# Shaping an antibody against a nucleoside phosphorylase

Our starting design is an antibody Fv that sits across the strands and neighbouring loops of pyrimidine/purine nucleoside phosphorylase from Polynucleobacter necessarius. Nothing here is measured: every structure and outcome is computed.

The target: MPNGVRKSVGVVLSSTLRFDISTKEIMEVVDGTAFVSIKGAPEQECNAGQSWEVEKGGYFIIRAEQPLHYVCRFE

The starting design: VH: EVQLVESGGGLVQPGGSLRLSCAASGFTLDDVQLHWVRQAPGQGLEWVAYILPAFGITSYADSVKGRFTISADTSKNTAYLQMNSLRAEDTAVYYCAREEGWMTEDGQEEEKVYWGQGTLVTVSS VL: DIQMTQSPSSLSASVGDRVTITCRASQSKYSSVAWYQQKPGKAPKLLIYSHTILQSGVPSRFSGSRSGTDFTLTISSLQPEDFATYYCQQKSLKLQQHTFGQGTKVEIK

The predicted pose of the binder on its target:
Amino acid sequence: MPNGVRKSVGVVLSSTLRFDISTKEIMEVVDGTAFVSIKGAPEQECNAGQSWEVEKGGYFIIRAEQPLHYVCRFE
Amino acid sequence: EVQLVESGGGLVQPGGSLRLSCAASGFTLDDVQLHWVRQAPGQGLEWVAYILPAFGITSYADSVKGRFTISADTSKNTAYLQMNSLRAEDTAVYYCAREEGWMTEDGQEEEKVYWGQGTLVTVSS
Amino acid sequence: DIQMTQSPSSLSASVGDRVTITCRASQSKYSSVAWYQQKPGKAPKLLIYSHTILQSGVPSRFSGSRSGTDFTLTISSLQPEDFATYYCQQKSLKLQQHTFGQGTKVEIK
């Protein structure tokens, strides 16, 4: 990776979406609100500036009632 | 292979109760949306209820609210629709449907919906 | 509940015709619109989700569009297998409602 830290950005439209994780990821909400269930755990509300971490091989499900923007950082 | 099989339909008198089952195979219920959709003979589709098991969320159409209860038993990989105080207008084929959505590696939302074959409920005296 | 007003209720068309079906949502905020095709005795088949995204395996002659609260399904060149009933569905996560339109029967002229 050019800078040693890999990032991606994305948008979750108003939907419920599963993310399957192939490399350890740190997810951060940039704008909006995500309701996140990590591997079946009770949902957590994540607002702008808040983040969660998921290990390789894990998954999470996001519920977005309105569009949100996120940044994903990879280890 | 993803498969949904509805059961529990039949003839019931007005005011009666019936429980529909939707047995799932080829996936688990805990990471999807599960819907019940009905279609009266010769009529259009009517959404009835959904459950988001991962979030503990249920919702109902106004026409059934207070009378119907959707639930899921993830240990049996089965969803249910408990129907109470049945009325003639509840006569329909009842479908269960699995909606799944995911984010691709290219950052695109994708969606797929699987339907069962339906089970007939007839409410008649 | 959210109301979806679908028009027309039926139409007659020939193979090769361009067909347009419209749904109007009672609320303009909140949601995605899906389009379904249903043939007699069969469960519905998803064609389009999120207003405009074509489901995998659905022919490119199908397209969806949005203008404000108006949503349109277009079949650019009708084929024999396209004679069916079409439904729009508004999915509102905020209102927790997933309302279908009344349906449009597309018949052979």
């Amino acid at each position: 990776m050019p800078n040693g830290v890999r990032k991606s950005v994305g948008v979750v439209l108003s939907s419920t979406l599963r993310f399957d994780i192939s490399t350890k990821e740190i997810m951060e909400v940039v704008d909006g609100t995500a309701f996140v269930s990590i591997k079946g755990a009770p949902e957590q509300e994540c607002n702008a500036g808040q983040s969660w971490e998921v290990e390789k091989g894990g998954y999470f499900i996001i519920r977005a009632e309105q569009p949100l923007h996120y940044v994903c950082r990879f280890e | 292979e993803v498969q949904l099989v509805e059961s529990g339909g039949g003839l019931v008198q007005p005011g009666g109760s019936l429980r529909l089952s939707c047995a799932a195979s080829g996936f688990t219920l805990d990471d999807v949306q599960l819907h019940w959709v009905r279609q009266a003979p010769g009529q259009g589709l009517e959404w009835v209820a959904y459950i988001l098991p991962a979030f503990g969320i249920t919702s109902y159409a106004d026409s059934v609210k207070g009378r119907f209860t959707i639930s899921a038993d993830t240990s049996k990989n089965t969803a249910y629709l408990q129907m109470n105080s049945l009325r003639a207008e509840d006569t329909a084929v009842y479908y269960c449907a699995r909606e799944e959505g995911w984010m691709t590696e290219d950052g695109q939302e994708e969606e797929k919906v699987y339907w069962g074959q339906g089970t007939l409920v007839t409410v008649s005296s | 509940d959210i109301q979806m007003t679908q028009s027309p209720s039926s139409l007659s068309a020939s193979v090769g015709d361009r067909v347009t079906i419209t749904c109007r949502a009672s609320q303009s905020k909140y949601s995605s619109v899906a389009w379904y095709q249903q043939k007699p005795g069969k469960a519905p088949k998803l064609l389009i989700y999120s207003h405009t995204i074509l489901q995998s395996g659905v022919p490119s002659r199908f397209s969806g569009s949005r203008s404000g609260t108006d949503f349109t399904l277009t079949i650019s060149s009708l084929q024999p297998e396209d004679f069916a009933t079409y439904y729009c569905q508004q999915k509102s996560l905020k209102l927790q409602q997933h309302t279908f339109g009344q349906g449009t029967k597309v018949e052979i002229k």

Numbering is sequential along each chain. Antibody residues are marked heavy-chain or light-chain, and all others belong to the target.

Heavy-chain Gly101 and Met103 form backbone-to-backbone hydrogen bonds with Arg18, which also meets heavy-chain Trp102 and makes a salt bridge with heavy-chain Asp31. Heavy-chain Phe55 covers a patch around Ile61 and Arg63, while heavy-chain Glu109 and light-chain Leu93 reach the loop from Leu13 to Ser15. We compare each variant with its parent, the best design so far.

## The strand surface and Thr16

We begin with heavy-chain phenylalanine 55 to isoleucine and light-chain leucine 93 to aspartate. The phenylalanine lies against Phe35, Ser37, Glu43, Ile61 and Arg63, the leucine against Ser14 and Ser15. Predicted binding is reduced, and no reliable pose emerges. Losing the broad ring or burying a charge could be responsible.

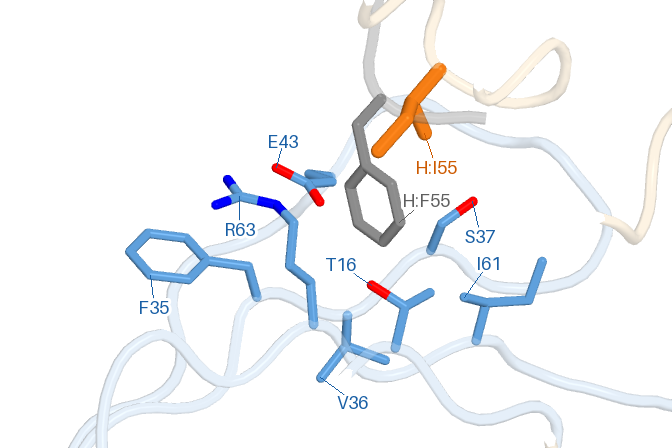
Heavy-chain phenylalanine 55 to isoleucine near Phe35, Ile61 and Arg63, with the old side chain gray, the new one orange and target residues blue. Throughout, dashed lines are the polar contacts of just the one model drawn; the text goes by what most predictions agree on, which may be fewer bonds.

Now take heavy-chain glutamine 33 to glutamate and heavy-chain proline 53 to leucine. The glutamine grazes Thr16, and the proline has no lasting contact. The pair is expected to help, so both are carried forward. The glutamate hydrogen-bonds to Thr16, plausibly because a carboxylate accepts well from a hydroxyl. The leucine stays off the target, though it could affect its own loop's shape.

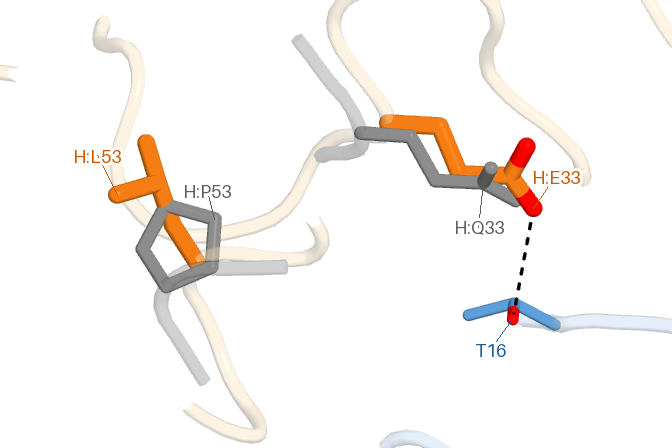
Heavy-chain glutamine 33 to glutamate and proline 53 to leucine, with target Thr16.

The next variant combines three heavy-chain substitutions: glutamate 33 to glutamine, leucine 52 to tyrosine and glycine 101 to leucine. The glutamate bonds to Thr16, the leucine brushes Thr16 and Arg63, and the glycine pairs with Arg18's backbone. This is predicted to be very damaging. The antibody cannot be placed reliably, perhaps because the larger side chains crowd the interface.

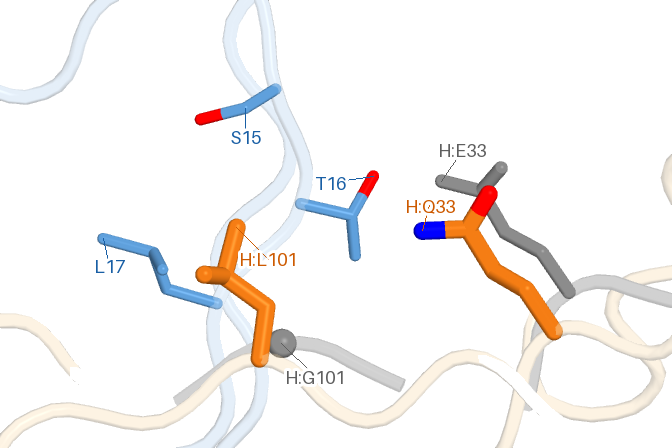
Heavy-chain glycine 101 to leucine and glutamate 33 to glutamine, beside target Ser15, Thr16 and Leu17.

## Around Ser14, Pro67 and Arg18

Consider light-chain tyrosine 30 to lysine with light-chain leucine 93 to isoleucine. The tyrosine makes a backbone hydrogen bond with Ser14 and rests on Gln66 and Pro67; the leucine touches Ser15 and Thr16. These substitutions are expected to hurt. The lysine keeps only Pro67, while the isoleucine meets Ser15 and Arg63. Thinner coverage of the target's loops may be the cost.

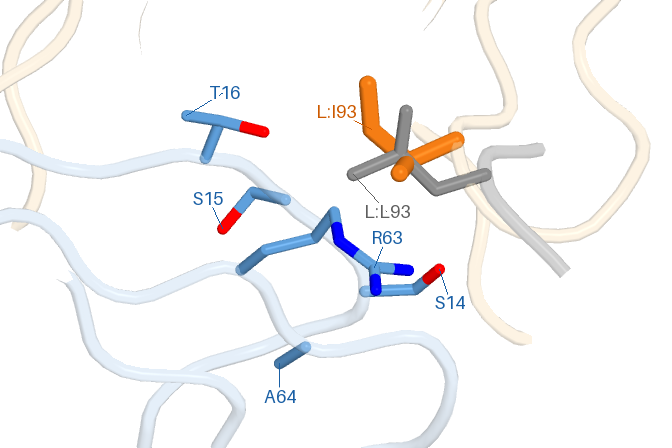
Light-chain leucine 93 to isoleucine near target Ser15, Thr16 and Arg63.

What about light-chain tyrosine 30 to histidine and light-chain lysine 94 to arginine? The tyrosine has those same partners, and the lysine leans on Glu65. Predicted binding is sharply reduced. With no dependable pose, contacts cannot explain why such conservative substitutions cost so much.

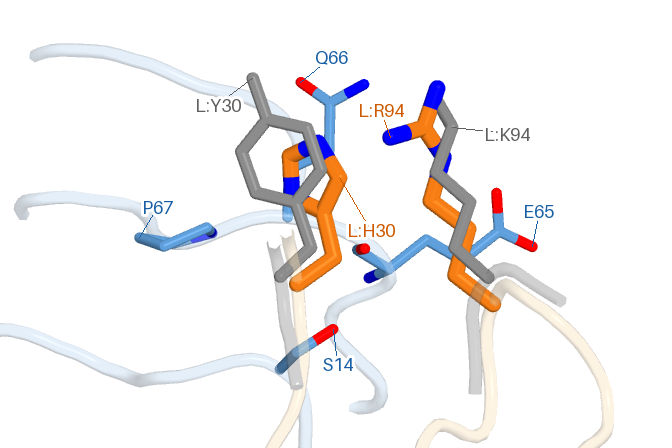
Light-chain tyrosine 30 to histidine and lysine 94 to arginine, overlaid on the parent's pose near target Ser14, Glu65 and Pro67.

Next come heavy-chain aspartate 31 to glutamate and light-chain serine 32 to arginine. The aspartate pairs with Arg18 and touches Ile61, whereas the serine has no steady partner. This variant is predicted to be advantageous and becomes the parent. The glutamate keeps both contacts and adds hydrogen bonds to Tyr59 and Gly40's backbone. The arginine bonds to Ser14's backbone and lies against Ser15. Longer reach at either position probably outweighs two losses: heavy-chain Phe55 leaves Phe35, and heavy-chain Glu109 drops its bond to Leu13.

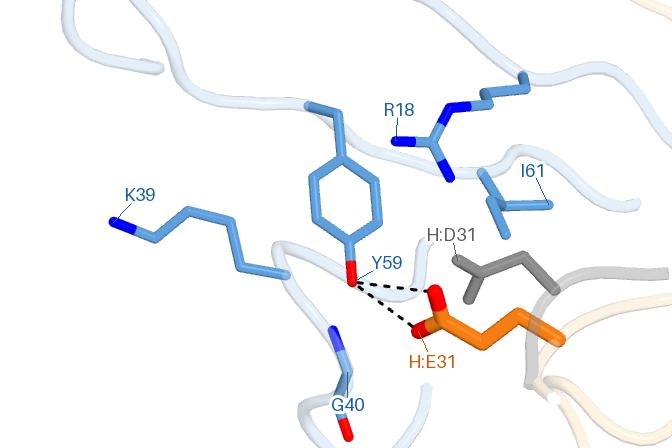
Heavy-chain aspartate 31 to glutamate among target Arg18, Gly40 and Tyr59.

We then try heavy-chain isoleucine 57 to leucine, light-chain lysine 29 to isoleucine and light-chain leucine 93 to phenylalanine. In that order, the old residues touch Arg63, nothing consistently, and Ser15. The combination is predicted to be damaging. The new residues find no additional partners, and although a few contacts form elsewhere, heavy-chain Glu31 loses Gy40 and Ile61, which may explain the decline.

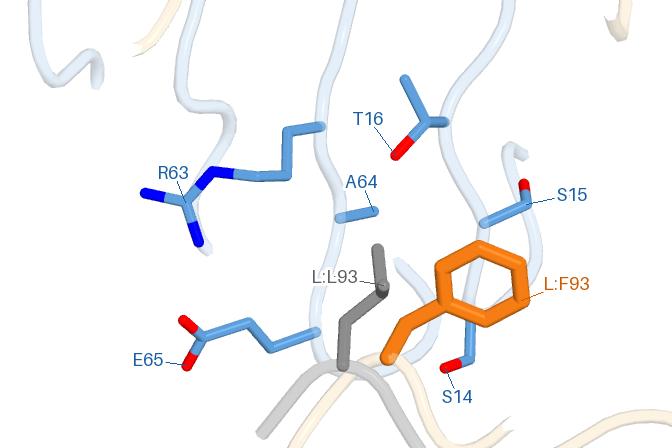
Light-chain leucine 93 to phenylalanine near target Ser14, Ser15 and Glu65.

Another variant joins heavy-chain leucine 52 to asparagine with heavy-chain isoleucine 57 to leucine and light-chain leucine 93 to phenylalanine. Heavy-chain Leu52 only skims Thr16 and Arg63; the other two touch Arg63 and Ser15, respectively. Predicted binding is improved, and all three enter the parent.

The asparagine hydrogen-bonds to Thr16, the new leucine keeps Arg63, and the phenylalanine now spans Leu13 to Ser15 and Ala64 to Pro67. Heavy-chain Glu109 regains its Leu13 bond, while light-chain Tyr30 and Arg32 lose their bonds to Ser14. So the same ring behaves differently in different company. Adding the asparagine, or retaining light-chain Lys29, may let it settle between the loops.

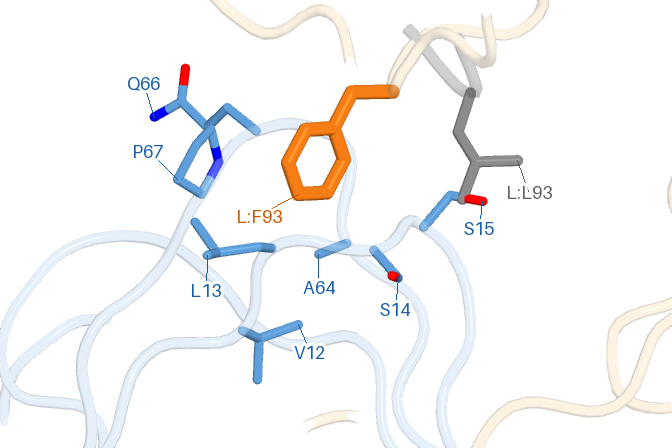
Light-chain leucine 93 to phenylalanine near target Leu13, Ser14 and Pro67, with the old binder overlaid on the new pose.

## The patch around Ile61 and Arg63

From here we try heavy-chain phenylalanine 55 to tyrosine, light-chain tyrosine 30 to phenylalanine and light-chain arginine 32 to alanine. The heavy-chain ring covers Ser37, Glu43 and Ile61 to Arg63. The tyrosine touches Pro67, and the arginine now bonds to Leu13's backbone and contacts Ser14. The variant is expected to hurt badly and yields no trustworthy pose. Adding a hydroxyl, removing one or truncating the arginine could each contribute.

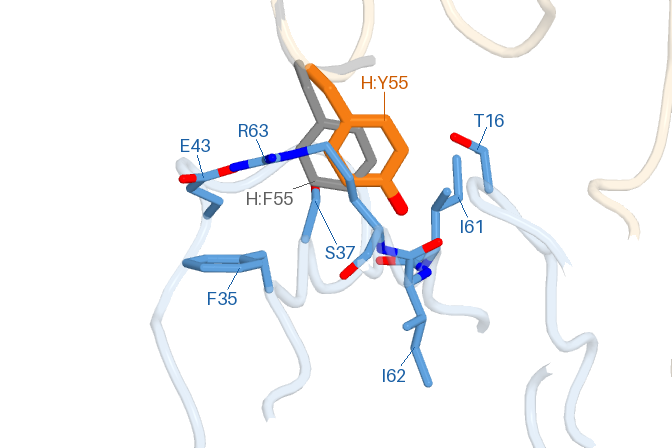
Heavy-chain phenylalanine 55 to tyrosine, overlaid on the parent's pose near target Ser37, Glu43 and Ile61.

Suppose heavy-chain phenylalanine 55 to tyrosine comes instead with heavy-chain leucine 57 to valine. Both old residues rest on Arg63. Predicted binding is greatly reduced, again without a reliable pose. Suspicion falls on the hydroxyl, which needs room and a polar partner, but it is never tested alone.

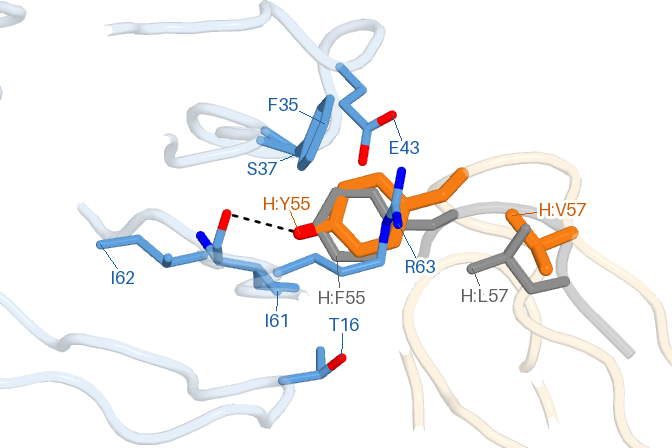
Heavy-chain phenylalanine 55 to tyrosine and leucine 57 to valine, near target Ile61 and Arg63.

## The Arg18 strand and the surrounding surface

Now we combine heavy-chain tryptophan 102 to tyrosine, heavy-chain methionine 103 to tyrosine and light-chain phenylalanine 93 to leucine. The tryptophan lies on Arg18, the methionine contacts Arg18 and Phe19, and the phenylalanine bridges the two target loops. Together these are predicted to be severely damaging. The tyrosines preserve the old contacts, and the second adds Tyr70. The leucine, however, reaches only Ser14 and Ser15, and heavy-chain Glu109 loses backbone bonds to Leu13 and Ser14. A looser hold on the loops seems the likelier cause.

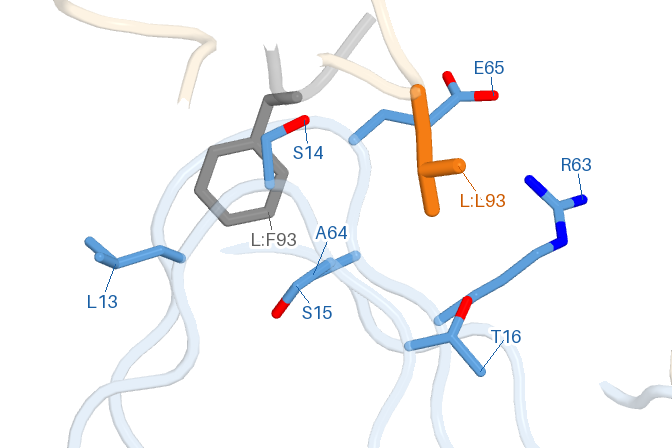
Light-chain phenylalanine 93 to leucine beside target Leu13, Ser15 and Ala64.

In the heavy chain, we next change phenylalanine 55 to leucine, glycine 101 to aspartate and tryptophan 102 to phenylalanine. The first covers the Ile61 patch, and the others engage Arg18. Predicted binding is much reduced, and the model finds no convincing placement. Smaller hydrophobic side chains, or a charge beside the paired backbones, might be responsible.

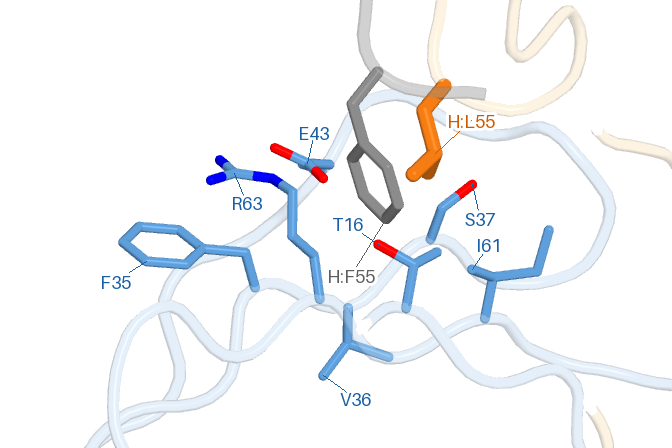
Heavy-chain phenylalanine 55 to leucine near target Phe35, Ile61 and Arg63.

How about heavy-chain phenylalanine 55 to arginine with heavy-chain leucine 57 to alanine? Both replace residues lying against Arg63. This is expected to hurt considerably. The new arginine touches Glu43 but sits close to Arg63, where like charges probably repel, and the alanine loses contact. The pose shifts, and heavy-chain Glu31 and Asn52 lose their respective bonds to Gly40 and Thr16.

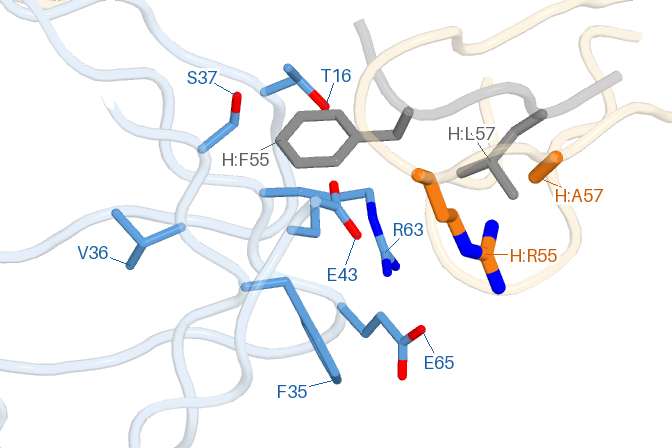
Heavy-chain phenylalanine 55 to arginine and leucine 57 to alanine, near target Glu43 and Arg63.

Then we pair heavy-chain leucine 57 to threonine with light-chain phenylalanine 93 to leucine, altering an Arg63 contact and the bridge between loops. The pair is predicted to be highly damaging. The threonine has no stable contact, and the leucine keeps just Ser14 and Ser15. Lost packing at either site could account for this.

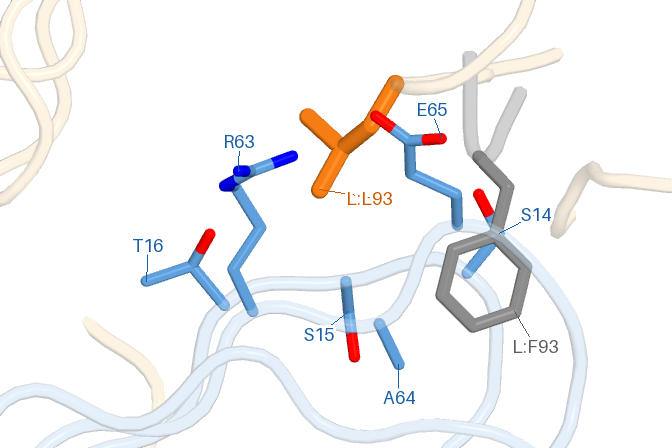
Light-chain phenylalanine 93 to leucine near target Ser14, Ser15 and Glu65, with the old binder overlaid on the new pose.

Take heavy-chain glutamate 31 to arginine and heavy-chain glycine 101 to leucine. In this parent the glutamate bonds to Gly40 and Tyr59, and the glycine to Arg18. Predicted binding is strongly reduced. The arginine still touches Gly40, Tyr59 and Ile61, but without hydrogen bonds. The leucine keeps the backbone bond and adds Leu17, while heavy-chain Glu109 loses its Ser14 bonds. The missing polar contacts are a plausible reason, as is positive charge near Arg18.

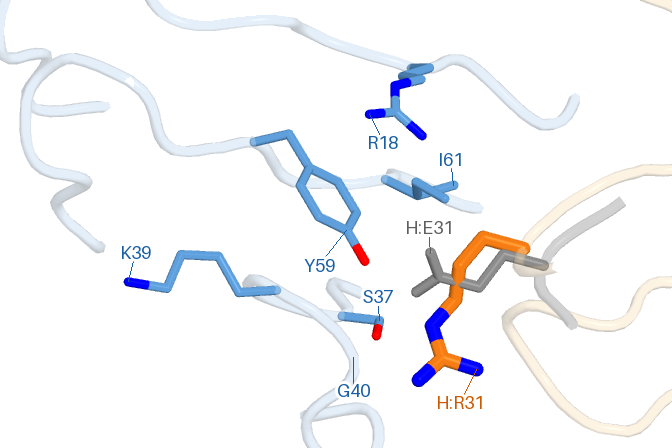
Heavy-chain glutamate 31 to arginine among target Arg18, Gly40 and Tyr59.

## The whole interface

The best design carries heavy-chain Glu31, Glu33, Asn52, Leu53 and Leu57, with light-chain Arg32 and Phe93. Its predicted binding is greatly improved over the start, and its interface is modelled with confidence.

Its sequence: VH: EVQLVESGGGLVQPGGSLRLSCAASGFTLDEVELHWVRQAPGQGLEWVAYINLAFGLTSYADSVKGRFTISADTSKNTAYLQMNSLRAEDTAVYYCAREEGWMTEDGQEEEKVYWGQGTLVTVSS VL: DIQMTQSPSSLSASVGDRVTITCRASQSKYSRVAWYQQKPGKAPKLLIYSHTILQSGVPSRFSGSRSGTDFTLTISSLQPEDFATYYCQQKSFKLQQHTFGQGTKVEIK

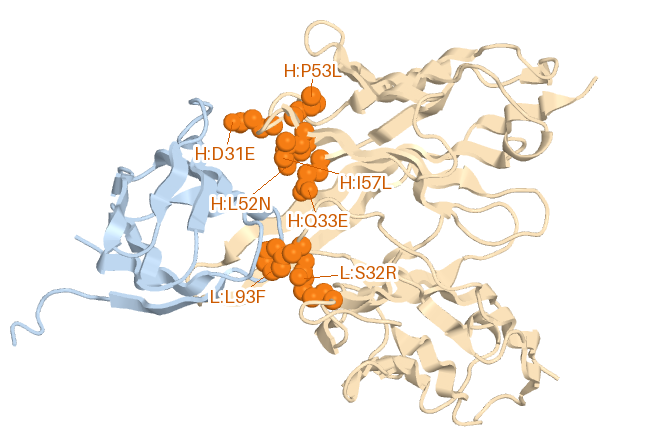
The final complex, with the target pale blue, the binder pale orange and side chains that differ from the start as orange spheres.

So what does this target want? Since substitutions always come in groups, individual roles remain inferences. The predictions favor phenylalanine at heavy-chain 55, over Ile61 and Arg63, supported by leucine at heavy-chain 57. Given suitable neighbours, they favor another phenylalanine at light-chain 93, between the Ser14 and Pro67 loops.

They also favor polar groups with enough reach: heavy-chain Glu31 toward Gly40 and Tyr59, heavy-chain Glu33 and Asn52 at Thr16, and heavy-chain Glu109 and light-chain Arg32 along Leu13 and Ser14. Heavy-chain Gly101, Trp102 and Met103 stay along the Arg18 strand, and light-chain Tyr30 stays on Pro67. The predictions discourage replacing either phenylalanine, shortening heavy-chain 57, enlarging heavy-chain 101, or putting positive charge at heavy-chain 31 or 55, near the target's own arginines.